The target is a NifU N-terminal domain-containing protein from Katanobacteria, a member of a family involved in iron-sulfur cluster assembly. The site is a mostly helical surface, with aromatic and aliphatic side chains bordered by charged ones.

Target sequence: MTDTLYKDEFLFHYKNQHNNKSLKIKSHVGKDVNSSCGDEISIELEVKDGIIKDVGYSSSGCIISTGAISILSDFIIGKNLDFVDKLNEDEYIKLLGIDLTFARRKCALVGFTALKNSLNKNEKK

The binder is a nanobody (VHH), which starts as: EVQLQASGGGLVQAGGSLRLSCAASRSRYIAPYEGWYRQAPGKQRELVASIVASMMIFYPDSVKGRFAISRDNAENTVYLQMNSLKPEDTAVYYCNTAKTFTHIFWGQGTQVTVSS

A model of the two together, with the target as the first chain:
């Protein structure tokens, strides 16, 4: 019963793709590709005073990857950048609320990894 | 069906302490996300403490070191201990829980007023 409810919400997000847009002001940009299936997600953030004011993404991914980034993008608007930085993969998957095979987990992580890459202030290599 | 009951607000002098409680009635389920927020008149609601997966605790810099979030699993209750209160902490405080990113439940607000 729980899986069925969350699946419907997931499909709703896949179809409606909340925040699938470009931002005029983009203080943070990140991307990830699932090399196994070629899913690609790019994400942009407008951050002011440590708070995520707006999110925009593009996705060329499957139902799982695209639904997940739509859901995640809605949640993180209004959150502290530092909160999102501390959120790890297992916590993110738990909050998605769906049971995932290993392969589906990788799809669900493309947008999350793109988001984490957008926060990474470390030098490139 | 989760109902949240927030309580413990009141009037306190600057430098004082308060403990807020947020109890989840008729639920034994421990939610993956539990948070406290506050909203002062004319301001946007802001996160002041959260617990993710009963493990990751987050505080913004404005309250870090003064506020402490905790939970009692037996009572399924989340607490916010607020110490060294300042007039700037005056706000309505809200608790929430989330089963998933899209299933979020909010409690009623409780007023906290800190006099100088």
């Amino acid at each position: 019963m729980t899986d069925t409810l969350y699946k419907d919400e997931f499909l709703f997000h896949y179809k409606n793709q909340h925040n699938n847009k470009s931002l005029k002001i983009k203080s943070h940009v990140g991307k990830d590709v699932n090399s196994s299936c070629g899913d690609e997600i790019s994400i942009e953030l407008e951050v002011k005073d440590g708070i995520i004011k707006d999110v925009g993404y593009s996705s060329s991914g499957c139902i799982i990857s695209t639904g997940a980034i739509s859901i995640l993008s809605d949640f993180i608007i209004g959150k502290n950048l530092d909160f999102v930085d501390k959120l790890n993969e297992d916590e993110y998957i738990k909050l998605l609320g769906i049971d995932l095979t290993f392969a589906r987990r990788k799809c669900a992580l493309v947008g999350f990894t793109a988001l984490k890459n957008s926060l990474n202030k470390n030098e490139k290599k | 069906e989760v109902q949240l009951q927030a309580s413990g607000g009141g009037l306190v002098q600057a430098g004082g302490s308060l403990r807020l409680s947020c109890a989840a009635s008729r639920s034994r389920y421990i939610a993956p996300y539990e948070g406290w927020y506050r909203q002062a008149p004319g301001k946007q609601r802001e996160l002041v403490a959260s617990i993710v997966a009963s493990m990751m605790i987050f505080y913004p810099d404005s309250v870090k070191g003064r506020f402490a979030i905790s939970r009692d699993n037996a009572e399924n209750t989340v607490y916010l201990q607020m110490n060294s209160l300042k007039p700037e902490d005056t706000a309505v405080y809200y608790c929430n829980t989330a089963k998933t990113f899209t299933h979020i439940f909010w409690g009623q607000g409780t007023q906290v007023t800190v006099s100088s």

Numbering is sequential along each chain, not by an antibody scheme. All structures and outcomes here are computed predictions, untested by experiment.

Initially, the binder's CDR1 touches target Phe83, Lys94 and Leu95, while CDR2 lies along the target from Asn80 to Glu91. In CDR3, Phe101 nestles among target Ile71, Leu72, Phe75, Tyr92, Leu95 and Leu96, and its backbone hydrogen-bonds to that of Leu95.

## Trial 1: CDR3

The combination p.Ala98Gly + p.Thr100Leu + p.Thr102Asn gives a large predicted loss against the starting design. Beforehand, Ala98 grazes target Leu95, Thr100 meets target Leu96, and Thr102 meets target Ile71. The variant cannot be placed reliably, so its contacts offer no explanation.

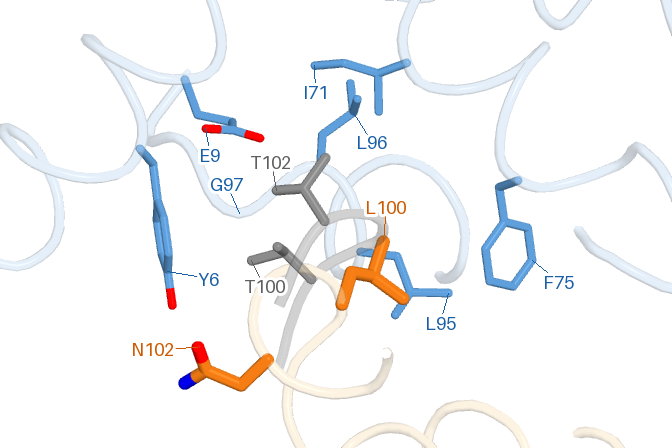
Changes p.Thr100Leu + p.Thr102Asn are overlaid on the earlier pose near target Ile71 and Leu96, with old side chains gray, new ones orange and target residues blue. Here and below, any dashes link polar atoms that lie close in one sampled model; the description keeps to bonds found in a majority of the models.

## Trial 2: All three CDRs

With p.Pro32Val + p.Val52Phe + p.Thr102Phe, predicted binding is stronger, and this becomes the running best. Each position keeps its partners and adds more: Val32 reaches target Glu91, Phe52 target Lys86, and Phe102 target Glu9 and His13. Binder Tyr33 also gains target Phe75 and Leu95, while binder Met56 leaves target Phe83 and Leu87. The new rings plausibly cover more surface, though no single change can be credited.

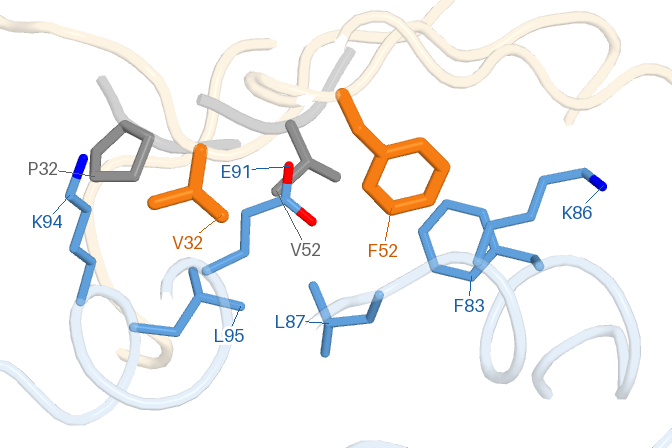
Changes p.Val52Phe + p.Pro32Val appear with target Phe83, Lys86, Glu91 and Leu95.

## Trial 3: CDR1 and CDR3

The pair p.Tyr33Ile + p.Phe101Arg scores far below the running best and has no dependable pose. Both original rings lie against target Phe75 and Leu95. Removing them while bringing a charge to this greasy patch probably costs packing.

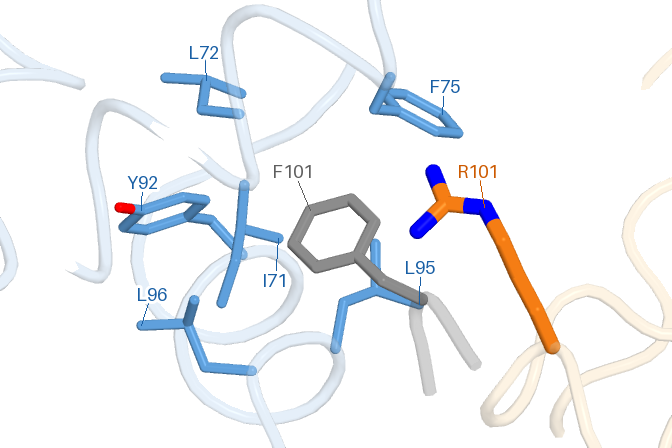
Change p.Phe101Arg is overlaid on the earlier pose among target Phe75, Tyr92 and Leu95.

## Trial 4: CDR2

After p.Phe52Leu + p.Ser54Arg, predicted affinity is much lower. Phe52 spans target Phe83, Lys86, Leu87 and Glu91, and Ser54 hydrogen-bonds to that glutamate. Arginine might seem a natural partner for an acid, but may be too long here; the variant's placement is too uncertain to tell.

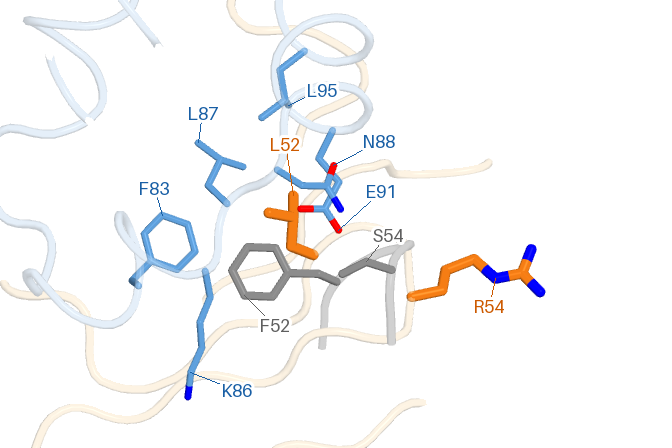
Changes p.Phe52Leu + p.Ser54Arg are shown with target Phe83, Leu87 and Glu91.

## Trial 5: CDR1 and CDR3

Under p.Val32Ile + p.Ala98Ile, the modelled interface deteriorates sharply. Ile98 presses on target Phe75 and Leu95, where alanine only brushes the latter, but Ile32 loses target Glu91. Binder Tyr33, Ser50 and Phe52 also shed contacts, suggesting that the added bulk displaces neighbours.

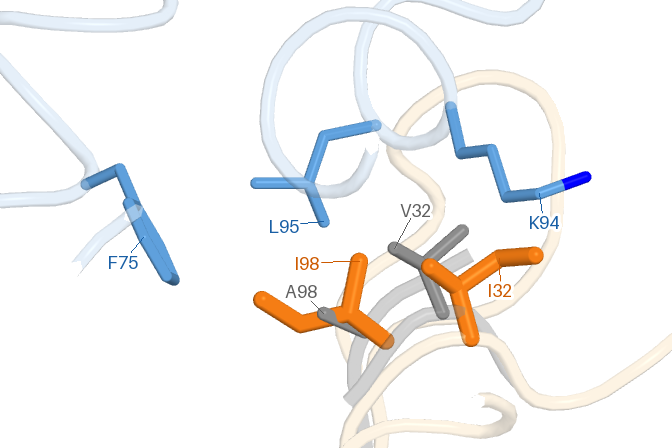
Changes p.Val32Ile + p.Ala98Ile appear near target Phe75, Lys94 and Leu95, with the old binder overlaid on the new pose.

## Trial 6: CDR1 and CDR2

Making p.Tyr33Asp + p.Phe52Leu brings a large predicted loss, with no trustworthy pose. Both replaced rings touch target Phe83. Aspartate is costly to strip of water and probably suits this nonpolar surface poorly.

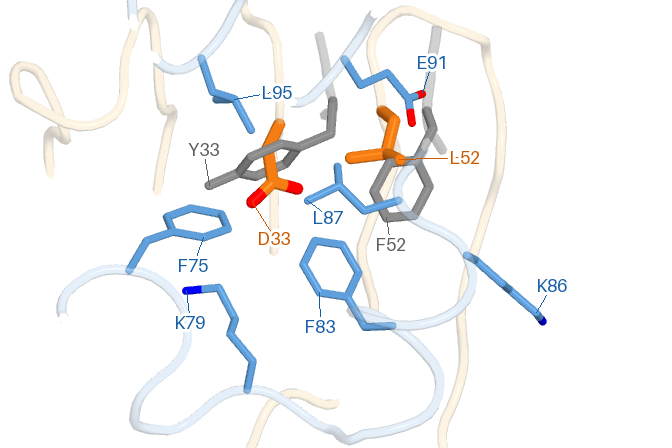
Changes p.Phe52Leu + p.Tyr33Asp are drawn with target Phe75, Phe83 and Leu95.

## Trial 7: CDR1 and CDR2

For p.Tyr33Leu + p.Ala53Gly, predicted binding is far weaker and the pose unresolved. Leucine is hydrophobic but lacks the flat ring that Tyr33 offers target Phe75, Phe83 and Leu95. Glycine may also loosen the backbone through which Ala53 hydrogen-bonds to target Glu91.

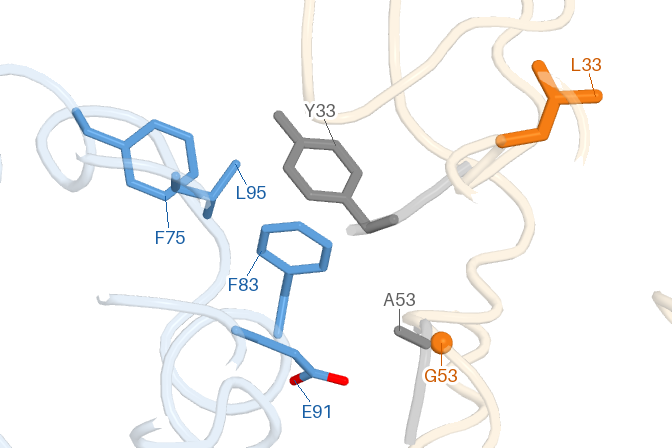
Changes p.Tyr33Leu + p.Ala53Gly are overlaid on the earlier pose beside target Phe75, Phe83 and Glu91.

## Trial 8: CDR2 and CDR3

The set p.Ser50His + p.Phe52Val + p.Phe102Asn scores far below the running best. No reliable pose emerges. Histidine may crowd target Phe83, which the small Ser50 touches, while the other changes remove rings that rest on target Leu87 and Ile71, respectively.

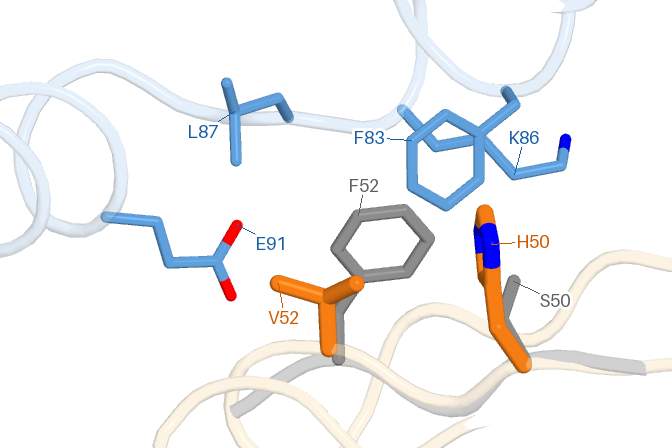
Changes p.Phe52Val + p.Ser50His are overlaid on the earlier pose near target Phe83 and Leu87.

## Trial 9: CDR2 and CDR3

With p.Phe52Ile + p.Phe101Met, predicted affinity is lower. Met101 keeps the ring's partners and the backbone hydrogen bond, adding target Leu72, whereas Ile52 trades target Lys86 and Leu87 for Leu95. The pose shifts, bringing binder Asp61 near target Asp82 and binder Lys64 near target Lys86. These like charges may repel.

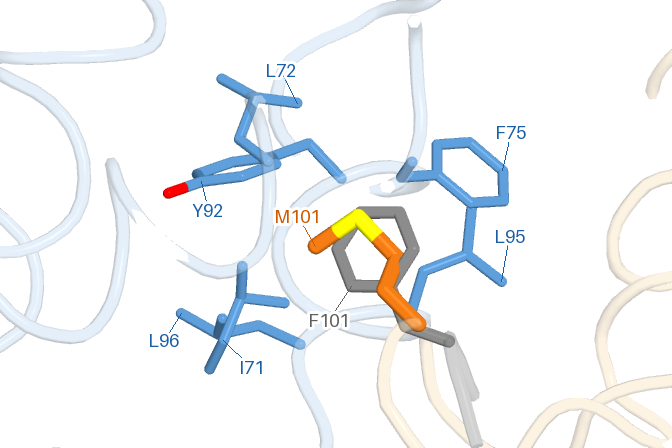
Change p.Phe101Met is shown among target Leu72, Phe75, Tyr92 and Leu95.

## Trial 10: CDR2 and CDR3

The pair p.Ala53Ile + p.His103Arg yields a predicted gain and is carried into the running best. Ile53 still lies against target Glu91 but lacks alanine's backbone hydrogen bond. Position 103 has no consistent partner before or after, so the contacts do not explain the gain.

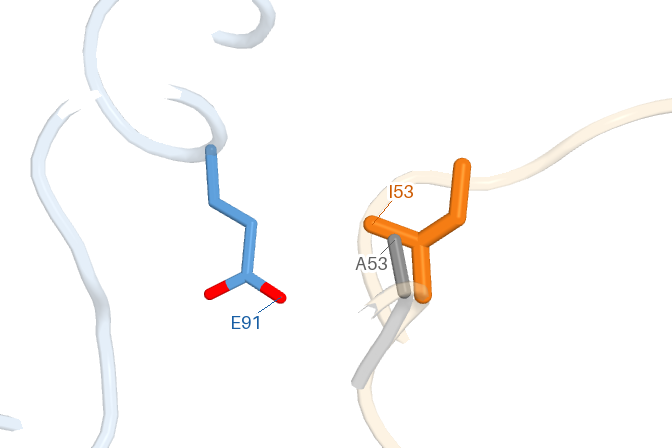
Change p.Ala53Ile appears beside target Glu91.

## Trial 11: CDR1 and CDR3

Introducing p.Val32Ile + p.Phe102Met makes predicted binding much weaker. Met102 keeps target Glu9 and Ile71 but loses His13, and Ile32 again loses target Glu91. Binder Tyr33 and Ser50 give up contacts, as in trial 5. This recurrence suggests that isoleucine fits poorly at 32, although it is never tested alone.

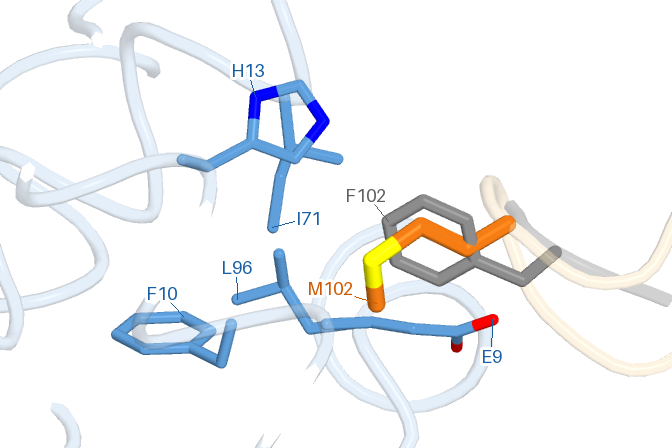
Change p.Phe102Met is drawn with target Glu9, His13 and Ile71.

## Trial 12: CDR3

With p.Phe101Leu + p.Ile104Glu, the modelled interface deteriorates greatly. Leu101 preserves the backbone hydrogen bond but no longer reaches target Tyr92 or Leu96, probably underfilling the pocket. Neither residue at 104 engages the target steadily, and binder Asp61 approaches the like-charged target Asp82.

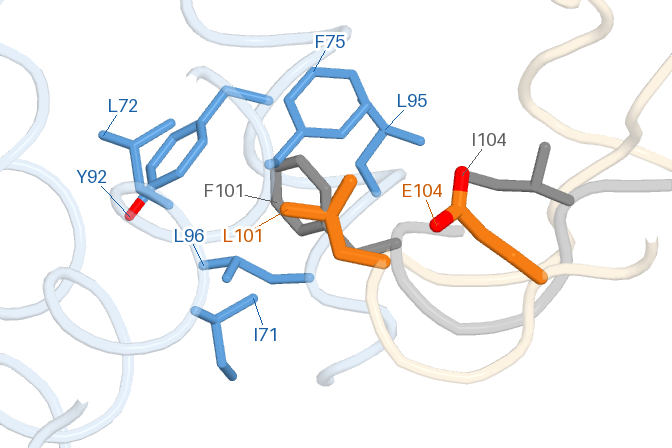
Changes p.Phe101Leu + p.Ile104Glu appear with target Phe75, Tyr92 and Leu96.

## Trial 13: CDR2

The variant p.Met56Ser + p.Phe58Val scores above the running best and replaces it. Ser56 retains target Lys86. Val58 retains target Asp82, Phe83 and Lys86 but releases Asn80, which binder Leu47 picks up. Large hydrophobic side chains may be unnecessary along this largely polar rim.

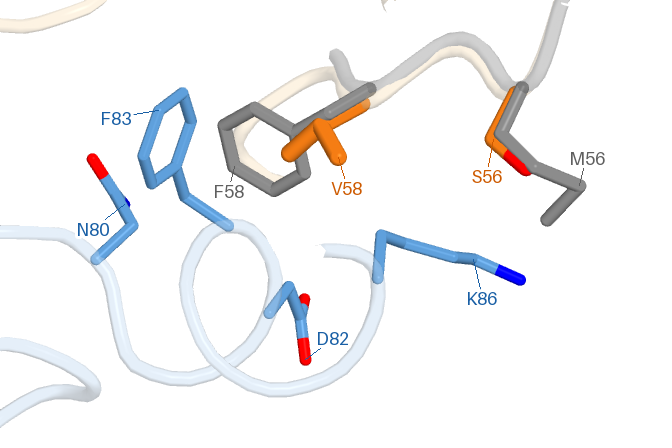
Changes p.Phe58Val + p.Met56Ser are shown with target Asn80, Asp82, Phe83 and Lys86.

## Trial 14: CDR3

Combining p.Ala98Ile + p.Phe101Leu produces a large predicted loss. In a shifted pose, Ile98 meets target Phe75 and Phe83, while Leu101 keeps its backbone hydrogen bond but swaps the hydrophobic pocket for target Tyr6. Binder Tyr33 loses target Phe75 and Leu95, perhaps crowded out by Ile98.

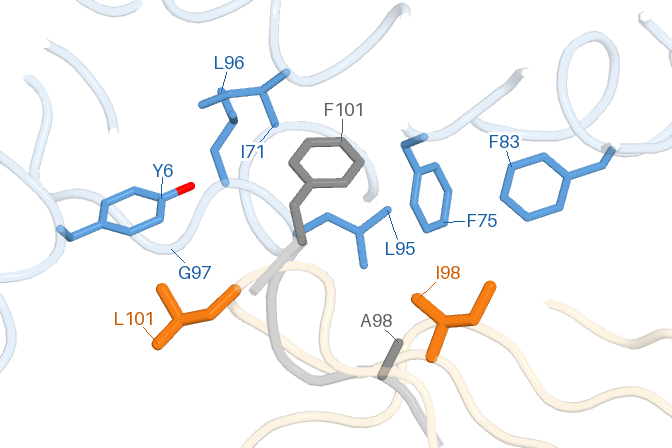
Changes p.Phe101Leu + p.Ala98Ile appear with target Tyr6, Phe75, Phe83 and Leu95.

## Trial 15: CDR2 and CDR3

For p.Ile57Leu + p.Phe101Leu + p.Ile104Glu, predicted affinity is far lower. Position 57 only skims target Lys86 either way, and Glu104 adds just a glancing contact with target Lys79. Leu101 again misses target Tyr92 and Leu96, a plausible cause that this combination cannot isolate.

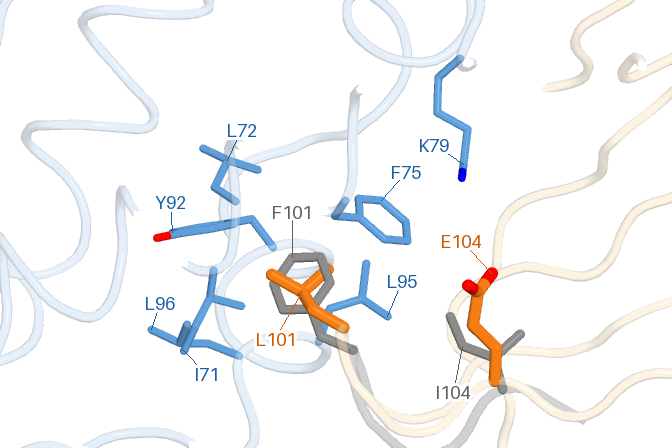
Changes p.Phe101Leu + p.Ile104Glu are drawn with target Phe75, Lys79, Tyr92 and Leu96.

## Trial 16: CDR3

After p.Ala98Val + p.Thr100Ser + p.Ile104Leu, predicted binding is much weaker, with no credible pose. In the running best, Thr100 rests on target Leu95, while Ala98 and Ile104 hardly reach the target. These modest contacts do not explain so large an effect from conservative changes.

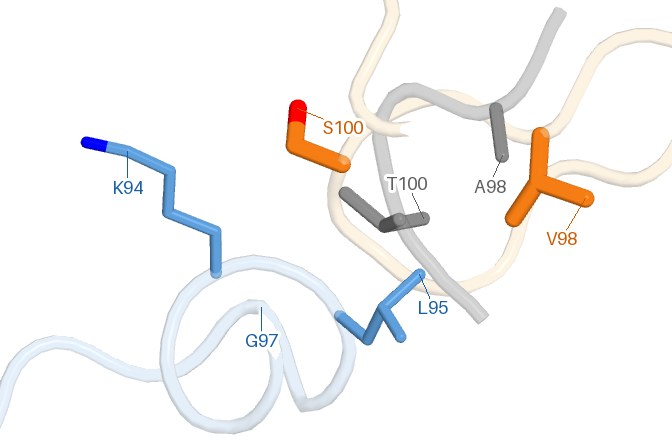
Changes p.Thr100Ser + p.Ala98Val are shown with target Lys94, Leu95 and Gly97.

## Trial 17: CDR1 and CDR3

The pair p.Tyr33Val + p.Phe101Leu scores far below the running best and cannot be positioned with confidence. As in trial 3, both rings on target Phe75 and Leu95 are gone. No charge is added this time, suggesting that hydrophobicity cannot substitute for their size and shape.

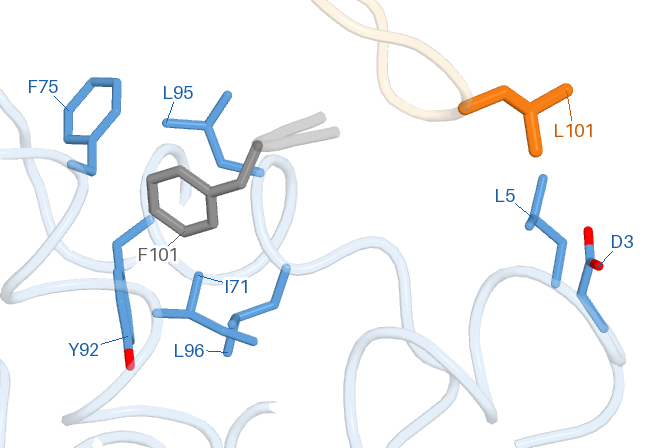
Change p.Phe101Leu is overlaid on the earlier pose near target Phe75, Tyr92 and Leu95.

## What the predictions favour

The overall best is the design from trial 13, with predicted binding far stronger than at the start. It carries p.Pro32Val + p.Val52Phe + p.Ala53Ile + p.Met56Ser + p.Phe58Val + p.Thr102Phe + p.His103Arg.

Final sequence: EVQLQASGGGLVQAGGSLRLSCAASRSRYIAVYEGWYRQAPGKQRELVASIFISMSIVYPDSVKGRFAISRDNAENTVYLQMNSLKPEDTAVYYCNTAKTFFRIFWGQGTQVTVSS

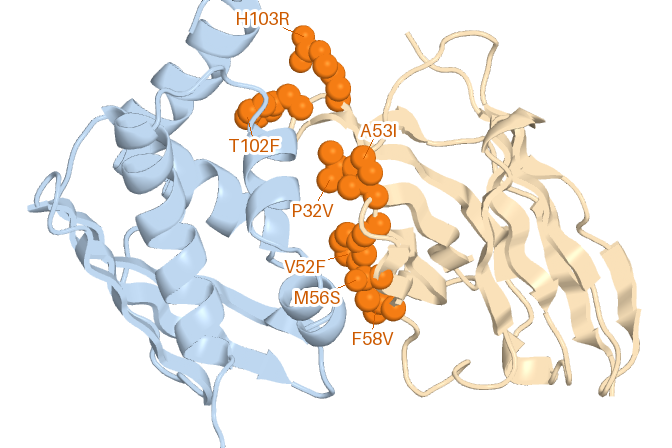
The final complex shows the target in pale blue and the binder in pale orange, with side chains that differ from the start as orange spheres.

The predictions favour aromatic side chains over the target's hydrophobic centre. Binder Phe101 fills the pocket of target Ile71, Phe75, Tyr92, Leu95 and Leu96, with a backbone hydrogen bond to Leu95. Binder Tyr33 bridges target Phe75, Phe83 and Leu95; Phe52 covers target Phe83, Lys86, Leu87 and Glu91; and Phe102 extends to target Tyr6, Glu9 and His13.

Around these rings, the favoured binder residues are mostly compact: valine at 32, alanine at 98, serine at 50, and Ser56 and Val58 at the rim. Target Glu91 takes packing from binder Ile53 and hydrogen bonds from Ser54.

The models argue against replacing the four rings, enlarging 32 or 98, putting charge into the hydrophobic patch, or bringing like charges together at the rim. Since every trial combines changes, each of these preferences remains an inference.